The target is a DUF982 domain-containing protein from Rhizobium.

Target sequence: MPELSPVPIKEISAQIHGVGGYKTVHTVADLAGILMSNNWPKKAGDPFFQRAIAACLTALEVQGQGEKARKAFVDAARKAGITVLPDDAVRH

Starting binder sequence: SIRLSDLLKLAFEIAEEILKEKGELDSNSAVWIANEVYKRLKKEAPNASESKINFIIGLVKILVDLLKEGKEEEAFKLLEEVEKQ

Computed backbone of the complex, before any changes:
């Protein structure tokens, strides 16, 4: 049976466990896991969350576009007040 | 093999059937509903791998929670966003 491959991404860490509580992941499958976890603060009424879930699902389906899913995840995390590292888009 | 979007649609239809039969659910029922959806998915999509089913069940829990909160439009928006991809 074909198995769902995780789809690699450039490493990212998300602060989902409070101060100093970062989770570091390397795959779209793990990004989706963070989005669906109880640690994600607000799922309802958030179009950024919806876009991030959809982008992760697309990446897993086509077995590619990992960086597009990563970008959508970063956008959703910032909207939800979750710090992500590396913070390549921020000046200062 | 079955597409993740098609598996999600099937899982959501199953979840809706279960919710219609049981009426209003308490906060603990999302896990129970997810387990029932899992059992039926194994029958209706026997060629779907365990990793695909487990991923879809995570989404089903989110959709069930939205439905329990009366947020049907948001549940359908998530499905629409997935279908656009």
């Amino acid at each position: 049976m074909p198995e769902l491959s995780p789809v690699p991404i450039k490493e990212i860490s998300a602060q989902i466990h409070g101060v100093g509580g970062y989770k570091t992941v390397h795959t779209v499958a793990d990004l989706a896991g963070i989005l669906m976890s109880n640690n994600w603060p607000k799922k309802a009424g958030d179009p950024f969350f919806q876009r991030a879930i959809a982008a992760c699902l697309t990446a897993l389906e086509v077995q590619g576009q990992g960086e597009k899913a990563r970008k959508a995840f970063v956008d959703a995390a910032r909207k939800a007040g979750i710090t992500v590292l590396p913070d390549d888009a921020v000046r200062h | 093999s079955i597409r993740l979007s098609d598996l999600l649609k099937l899982a959501f239809e199953i979840a809706e059937e279960i919710l219609k039969e049981k009426g209003e659910l308490d906060s603990n029922s999302a896990v129970w509903i997810a387990n029932e959806v899992y059992k039926r998915l194994k029958k209706e999509a026997p060629n779907a791998s365990e990793s695909k089913i487990n991923f879809i069940i995570g989404l089903v829990k989110i959709l069930v929670d939205l439905l329990k909160e009366g947020k049907e439009e948001e549940a359908f928006k998530l499905l629409e966003e997935v279908e656009k991809q």

All structures and binding effects described here are computed, and however plausible they look, none has been measured.

What does F55L/L79V do to the starting design, our first reference? The binder's Phe55, in helix 3, lies against the target's Leu4, Ala32, Met36, Leu57 and Leu60, while its Leu79 makes no lasting target contact. Predicted affinity rises sharply, and this variant becomes the reference. Leu55 keeps the contacts with Met36 and Leu57, and Val79 stays off the target. A smaller side chain may fit this hydrophobic patch more comfortably than a rigid ring, though the two swaps are not tested apart.

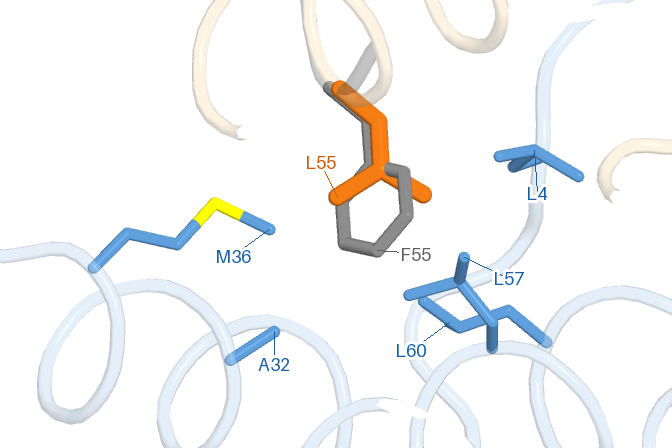
F55L, with the old side chain in gray, the new one in orange and the target's Leu4, Ala32, Met36, Leu57 and Leu60 in blue. Dashes in these pictures mark polar contacts in a single prediction; only those that persist from model to model count as bonds in the text.

How does the charge reversal K77E fare? Lys77, in the binder's helix 4, only grazes the target's Gln50. The variant ranks higher and is the new reference. Glu77 is just as loosely attached to Gln50, so the contacts do not explain the gain. A negative charge may be more welcome near the target's Arg51.

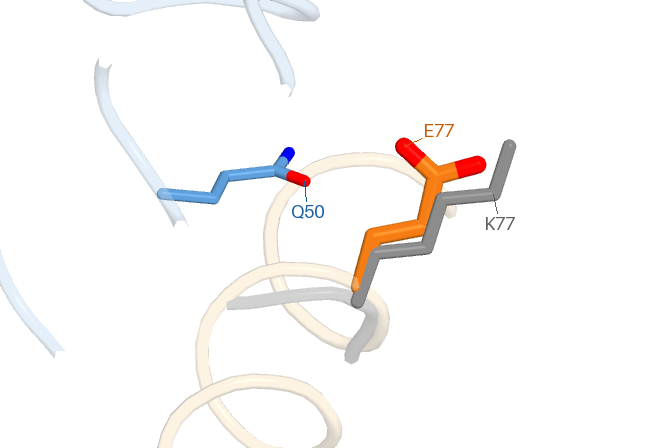
K77E beside the target's Gln50.

What happens with S1P/L55Y? The binder's Ser1 touches the target's Met1, and in this model its Leu55 rests on the target's Leu57 and Leu60. Predicted affinity is far lower, so the reference stays. No reliable pose emerges. Tyrosine would return a ring to the hydrophobic patch and add a hydroxyl that is costly to bury, but the proline may contribute too.

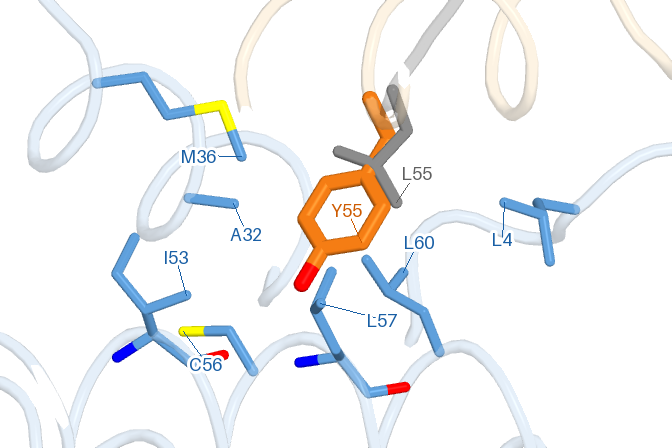
L55Y laid onto the earlier design's pose, among target residues including Met36, Leu57 and Leu60.

What about L59A/E77K? Leu59, in the binder's helix 3, sits against the target's Met36, Ile53 and Leu57, and Glu77 brushes the target's Gln50. The variant comes out far behind in the prediction and is dropped. Ala59 hardly reaches Met36, Lys77 still skims Gln50, and the binder's Lys52 loses a salt bridge to the target's Glu61. Restoring lysine undoes an earlier gain, and alanine probably adds to the cost by leaving a hydrophobic gap.

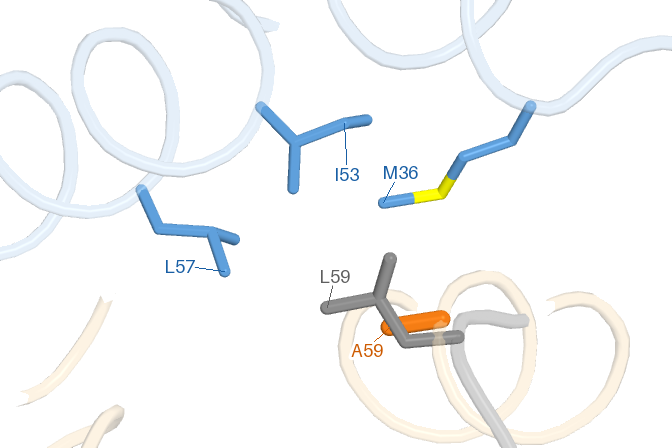
L59A with the target's Met36, Ile53 and Leu57.

Where does E77S/Q85T land? Both binder residues touch the target lightly, Glu77 at Gln50 and the terminal Gln85 at Ala54, Ala55 and Thr58. Predicted affinity falls, and neither swap is kept. Yet Ser77 hydrogen-bonds to Gln50, and Thr85 settles against Ala54 and Thr58, with a hydrogen bond to the latter. These added contacts do not account for the result; losing the negative charge at 77 may outweigh them.

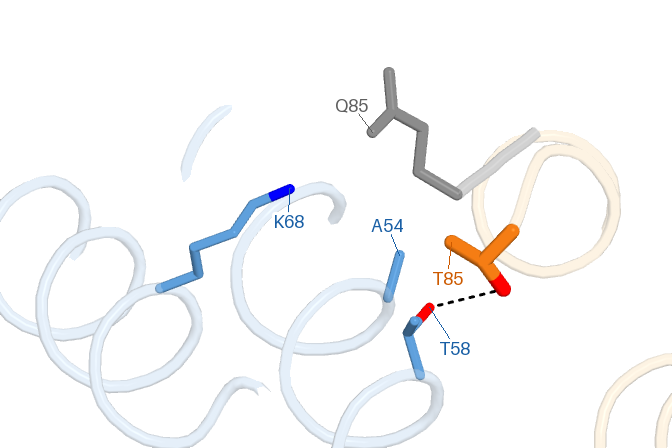
Q85T with the target's Ala54, Thr58 and Lys68.

What follows from S51D/V82E? The binder's Ser51 hydrogen-bonds to the target's Glu3 and to the backbone of the target's Leu4, while its Val82 nestles against the target's Ala54 and Leu57. This variant ranks far lower and is set aside. Its placement on the target is uncertain. Either swap could be responsible: Asp51 would face the like charge of Glu3, and Glu82 would press a charge onto a nonpolar surface.

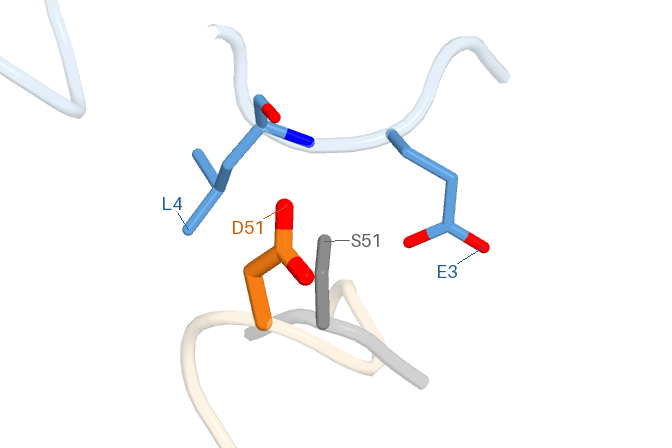
S51D laid onto the earlier design's pose, near the target's Glu3 and Leu4.

How does V82Y do on its own? It replaces the same helix 4 valine of the binder, which covers the target's Ala54 and Leu57. Predicted affinity falls steeply, leaving the reference as it is. Tyr82 gives up Ala54, lies on the target's Leu57 and Thr58, and hydrogen-bonds to its Glu61. Meanwhile the binder's Leu4 loses Leu57 and its Lys52 loses the salt bridge to Glu61. The ring seems too large for this spot, disturbing established contacts to make its own.

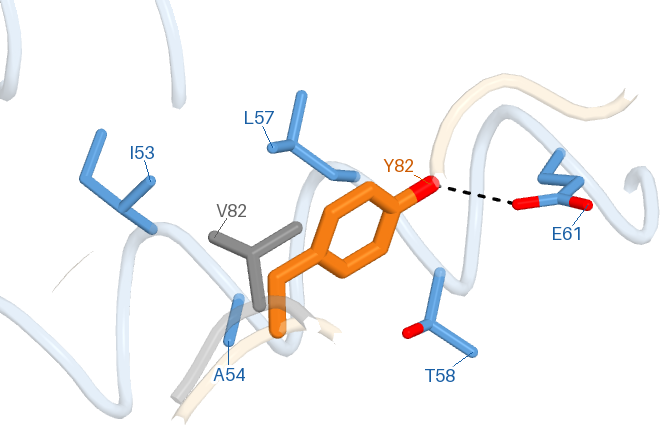
V82Y with the target's Ile53, Ala54, Leu57, Thr58 and Glu61.

What does L66F/E74S bring? Both binder residues face a target loop, Leu66 touching Ala44 and Glu74 touching Ala44 and Gly45. The variant comes out ahead in the prediction and takes over as the reference. Phe66 spans Lys43 as well as Ala44, while Ser74 stays on Ala44 and hydrogen-bonds to the Gly45 backbone. A broad ring and a short polar side chain plausibly fit this loop more closely, but the share of each is unknown.

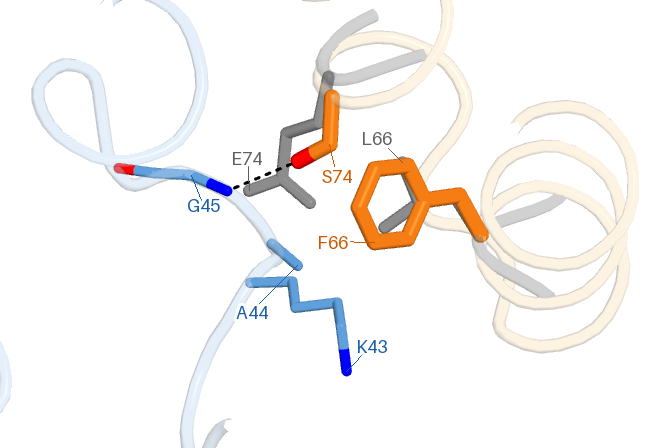
L66F/E74S against the target's Lys43, Ala44 and Gly45.

What is the effect of L4R/K52H? The binder's Leu4, in helix 1, contacts the target's Leu4, Leu57 and Glu61, and its backbone hydrogen-bonds to Glu61. The binder's Lys52 also touches the target's Leu4 and forms salt bridges with Glu3 and Glu61. Predicted affinity is lower, and the reference holds. Arg4 lies along the target's Leu60 and Glu61, bonding to the Leu60 backbone, and His52 hydrogen-bonds to Glu61. Those bonds probably cannot replace the salt bridges and hydrophobic packing, especially as the binder's Leu59 also slips off the target's Met36 and Ile53.

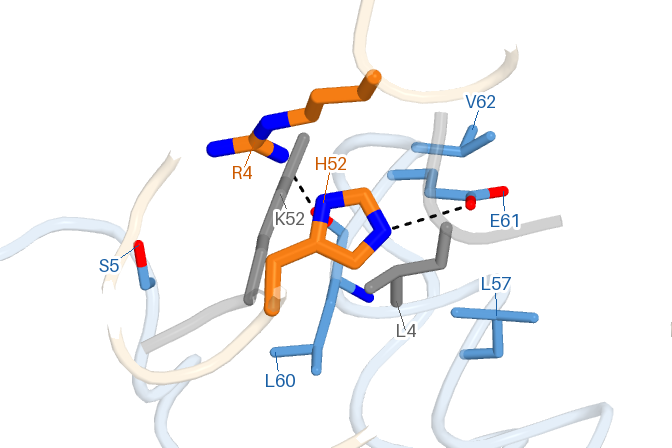
L4R/K52H, with the old binder laid onto the new pose, near the target's Leu57, Leu60 and Glu61.

Does the change of branching in L55I matter? The binder's Leu55 rests on the target's Leu4, Met36 and Leu57. Predicted affinity is essentially unchanged, and leucine is retained. Ile55 only skims those residues and Leu60, while the binder's Ser51 gains hydrogen bonds to the target's Glu3. The position appears to accept either aliphatic side chain of this size.

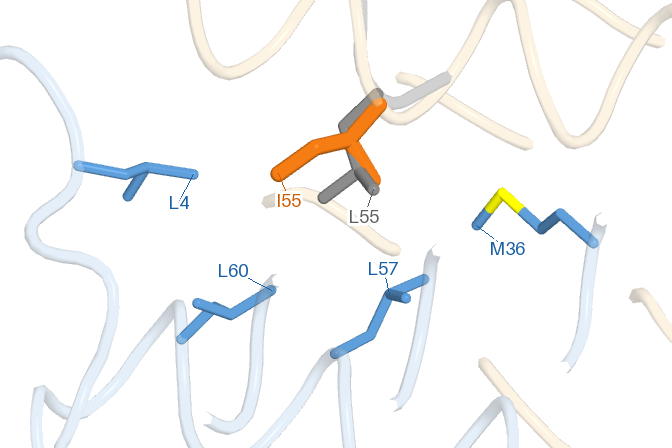
L55I with the target's Leu4, Met36, Leu57 and Leu60.

What does L78Y do? Leu78, in the binder's helix 4, lies against the target's Gln50 and Ile53. The variant ranks much lower and is not carried forward. The prediction cannot place it with any certainty. There is probably too little room for a tyrosine ring where this helix meets the target's.

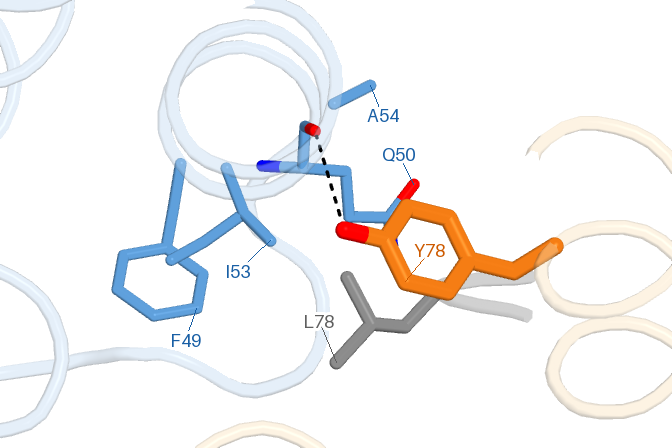
L78Y with the target's Phe49, Gln50, Ile53 and Ala54.

How about R3I/E81K? The binder's Arg3 just reaches the target's Glu61, and its Glu81 lies along the target's Gln50 and Arg51. Predicted affinity falls, so both swaps are discarded. Ile3 remains marginal, while Lys81 touches Gln50 and Ala54 and brings a positive charge close to Arg51. The target's Glu61 also loses the binder's Leu4 and Lys52, bonding to its Ser5 instead. Repulsion at one end and this rearrangement at the other could both contribute.

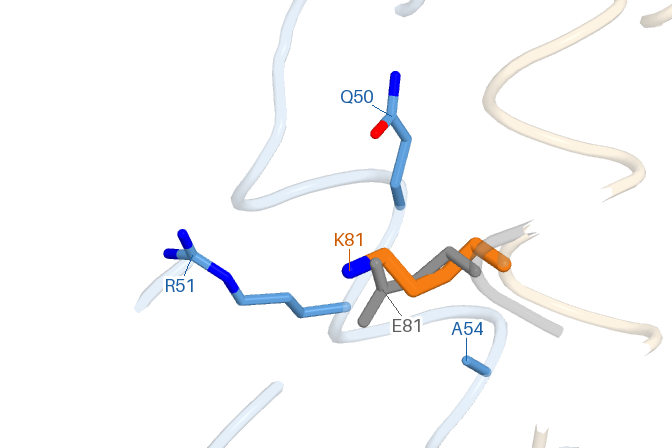
E81K with the target's Gln50, Arg51 and Ala54.

What happens under I62Y? Ile62, in the binder's helix 3, sits against the target's Met36 and Lys43. The variant comes out well behind in the prediction, and the reference stands. Tyr62 loses both partners and meets the target's Lys42 and Phe49 instead. The ring apparently cannot occupy the space that isoleucine fills.

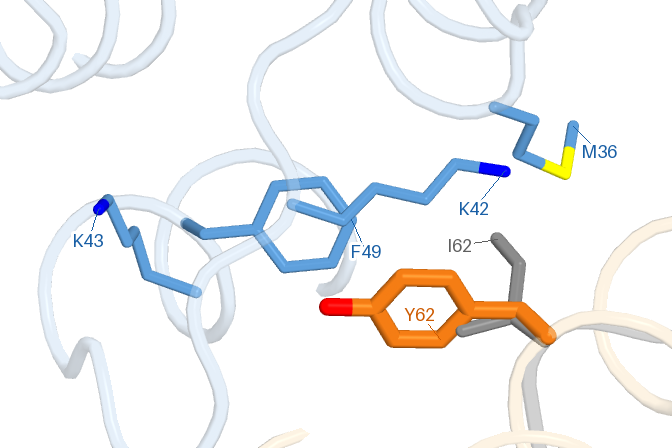
I62Y with the target's Met36, Lys42, Lys43 and Phe49.

And with I62H/Q85Y? The binder's Ile62 again starts on the target's Met36 and Lys43, while its Gln85 touches and hydrogen-bonds to the target's Thr58. Predicted affinity is much lower, and the variant is rejected. There is no dependable pose to inspect. A polar ring at 62 may fit poorly, as tyrosine seemed to, although the swap at 85 could also matter.

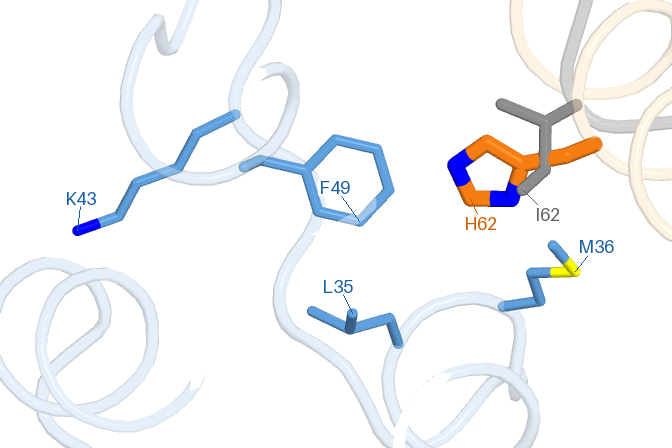
I62H with the target's Leu35, Met36, Lys43 and Phe49.

What does F66P change? Phe66, late in the binder's helix 3, covers the target's Lys43 and Ala44. Predicted affinity falls a long way, so phenylalanine stays. Pro66 has no lasting contact with the target, and the binder's Lys71 loses Ala44, although its Leu63 now reaches that residue. Proline removes the broad contact surface and, lacking a backbone NH, probably distorts the helix too.

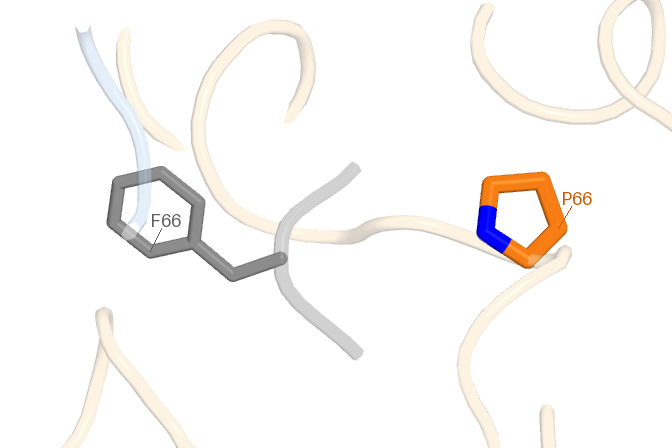
F66P, with the old binder laid onto the new pose and no target residue close enough to be drawn.

How does L78E/V82N fare? These binder residues lie one helical turn apart, Leu78 on the target's Gln50 and Ile53, and Val82 on its Ala54 and Leu57. The variant ranks far below the reference and is dropped. No trustworthy complex is predicted. Charged and polar groups would have to shed water to sit on this largely nonpolar stripe, likely with little in return.

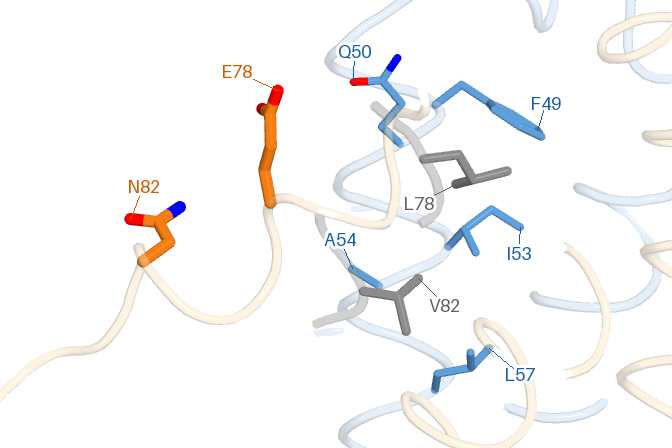
L78E/V82N laid onto the earlier design's pose, with the target's Phe49, Gln50, Ile53, Ala54 and Leu57.

What comes of E77Y/V82I? In the current reference, the binder's Glu77 hydrogen-bonds to the target's Gln50, and its Val82 touches the target's Ala54 and Leu57. This variant comes out behind in the prediction and is not adopted. Tyr77 merely brushes Gln50, Ile82 trades Ala54 for the target's Ile53, and the binder's Lys52 loses its salt bridge to the target's Glu61. The missing charge at 77, the extra bulk at 82, or both may be the cause.

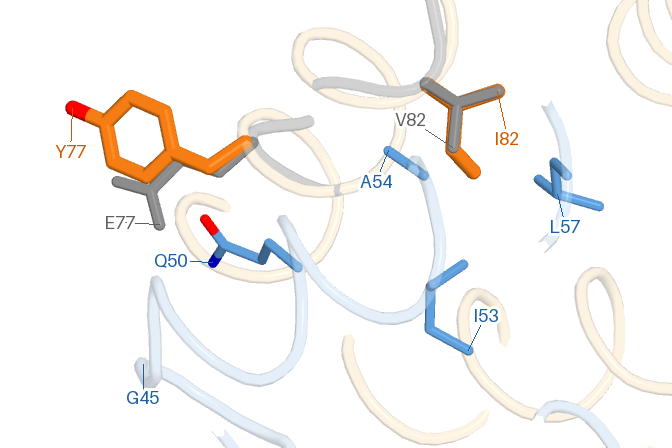
E77Y/V82I with the target's Gly45, Gln50, Ile53, Ala54 and Leu57.

What is the result of L4I/L78A? The binder's Leu4 meets the target's Leu4, Leu57 and Glu61, with a backbone hydrogen bond to Glu61, and its Leu78 rests on the target's Gln50 and Ile53. Predicted affinity is far lower, and the reference is kept. The pose becomes uncertain. Alanine would leave Ile53 less covered and isoleucine may fit differently at 4, but the two effects cannot be separated.

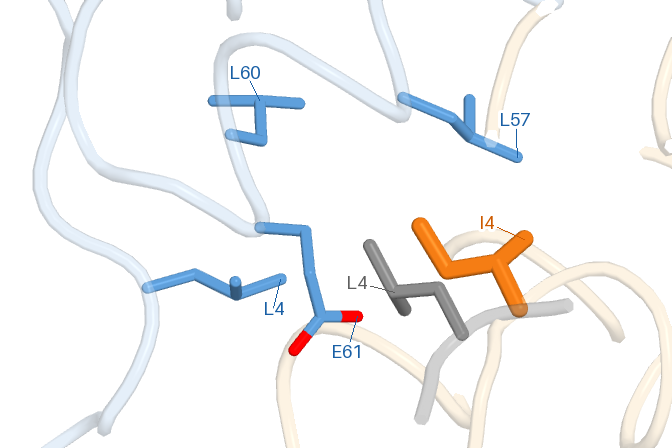
L4I laid onto the earlier design's pose, with the target's Leu4, Leu57, Leu60 and Glu61.

The best design overall carries F55L/L66F/E74S/K77E/L79V. It ranks far higher than the start and has a confidently predicted interface.

Final binder sequence: SIRLSDLLKLAFEIAEEILKEKGELDSNSAVWIANEVYKRLKKEAPNASESKINLIIGLVKILVDFLKEGKEESAFELVEEVEKQ

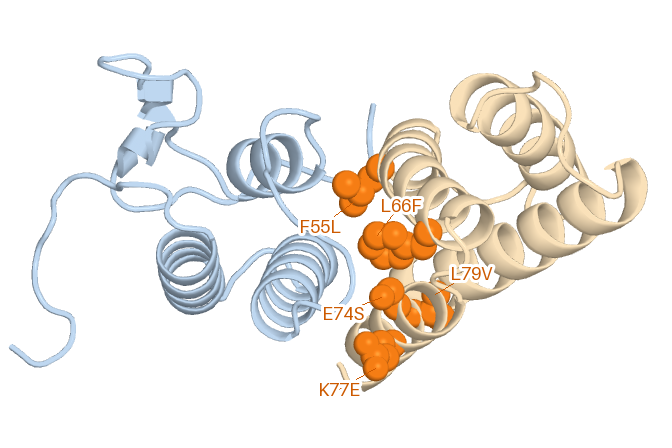
The whole final complex, with the target in pale blue, the binder in pale orange and the side chains that differ from the start as orange spheres.

The predictions favor a binder that covers the target's Leu4, Met36, Ile53, Ala54 and Leu57 with medium-sized aliphatic side chains. On the binder, that means leucine at 4, 59 and 78, leucine or isoleucine at 55, isoleucine at 62 and valine at 82. Tyrosine alone at 62, 78 or 82 carries a large predicted cost. Variants that put alanine or polar residues in this core also rank lower, though each includes a second swap.

Around the core, the predictions favor matching the target's charges and exposed backbone. The binder's Lys52 pairs with the target's Glu3 and Glu61, and its Ser51 bonds to the backbone of the target's Leu4. The binder's Glu77 and Glu81 suit the target's Gln50 and Arg51, while its Phe66 and Ser74 together fit the target loop from Lys43 to Gly45. The changes to avoid, as modelled, are proline at 66, positive charge facing Arg51, and new hydrogen bonds gained at the expense of hydrophobic packing or salt bridges.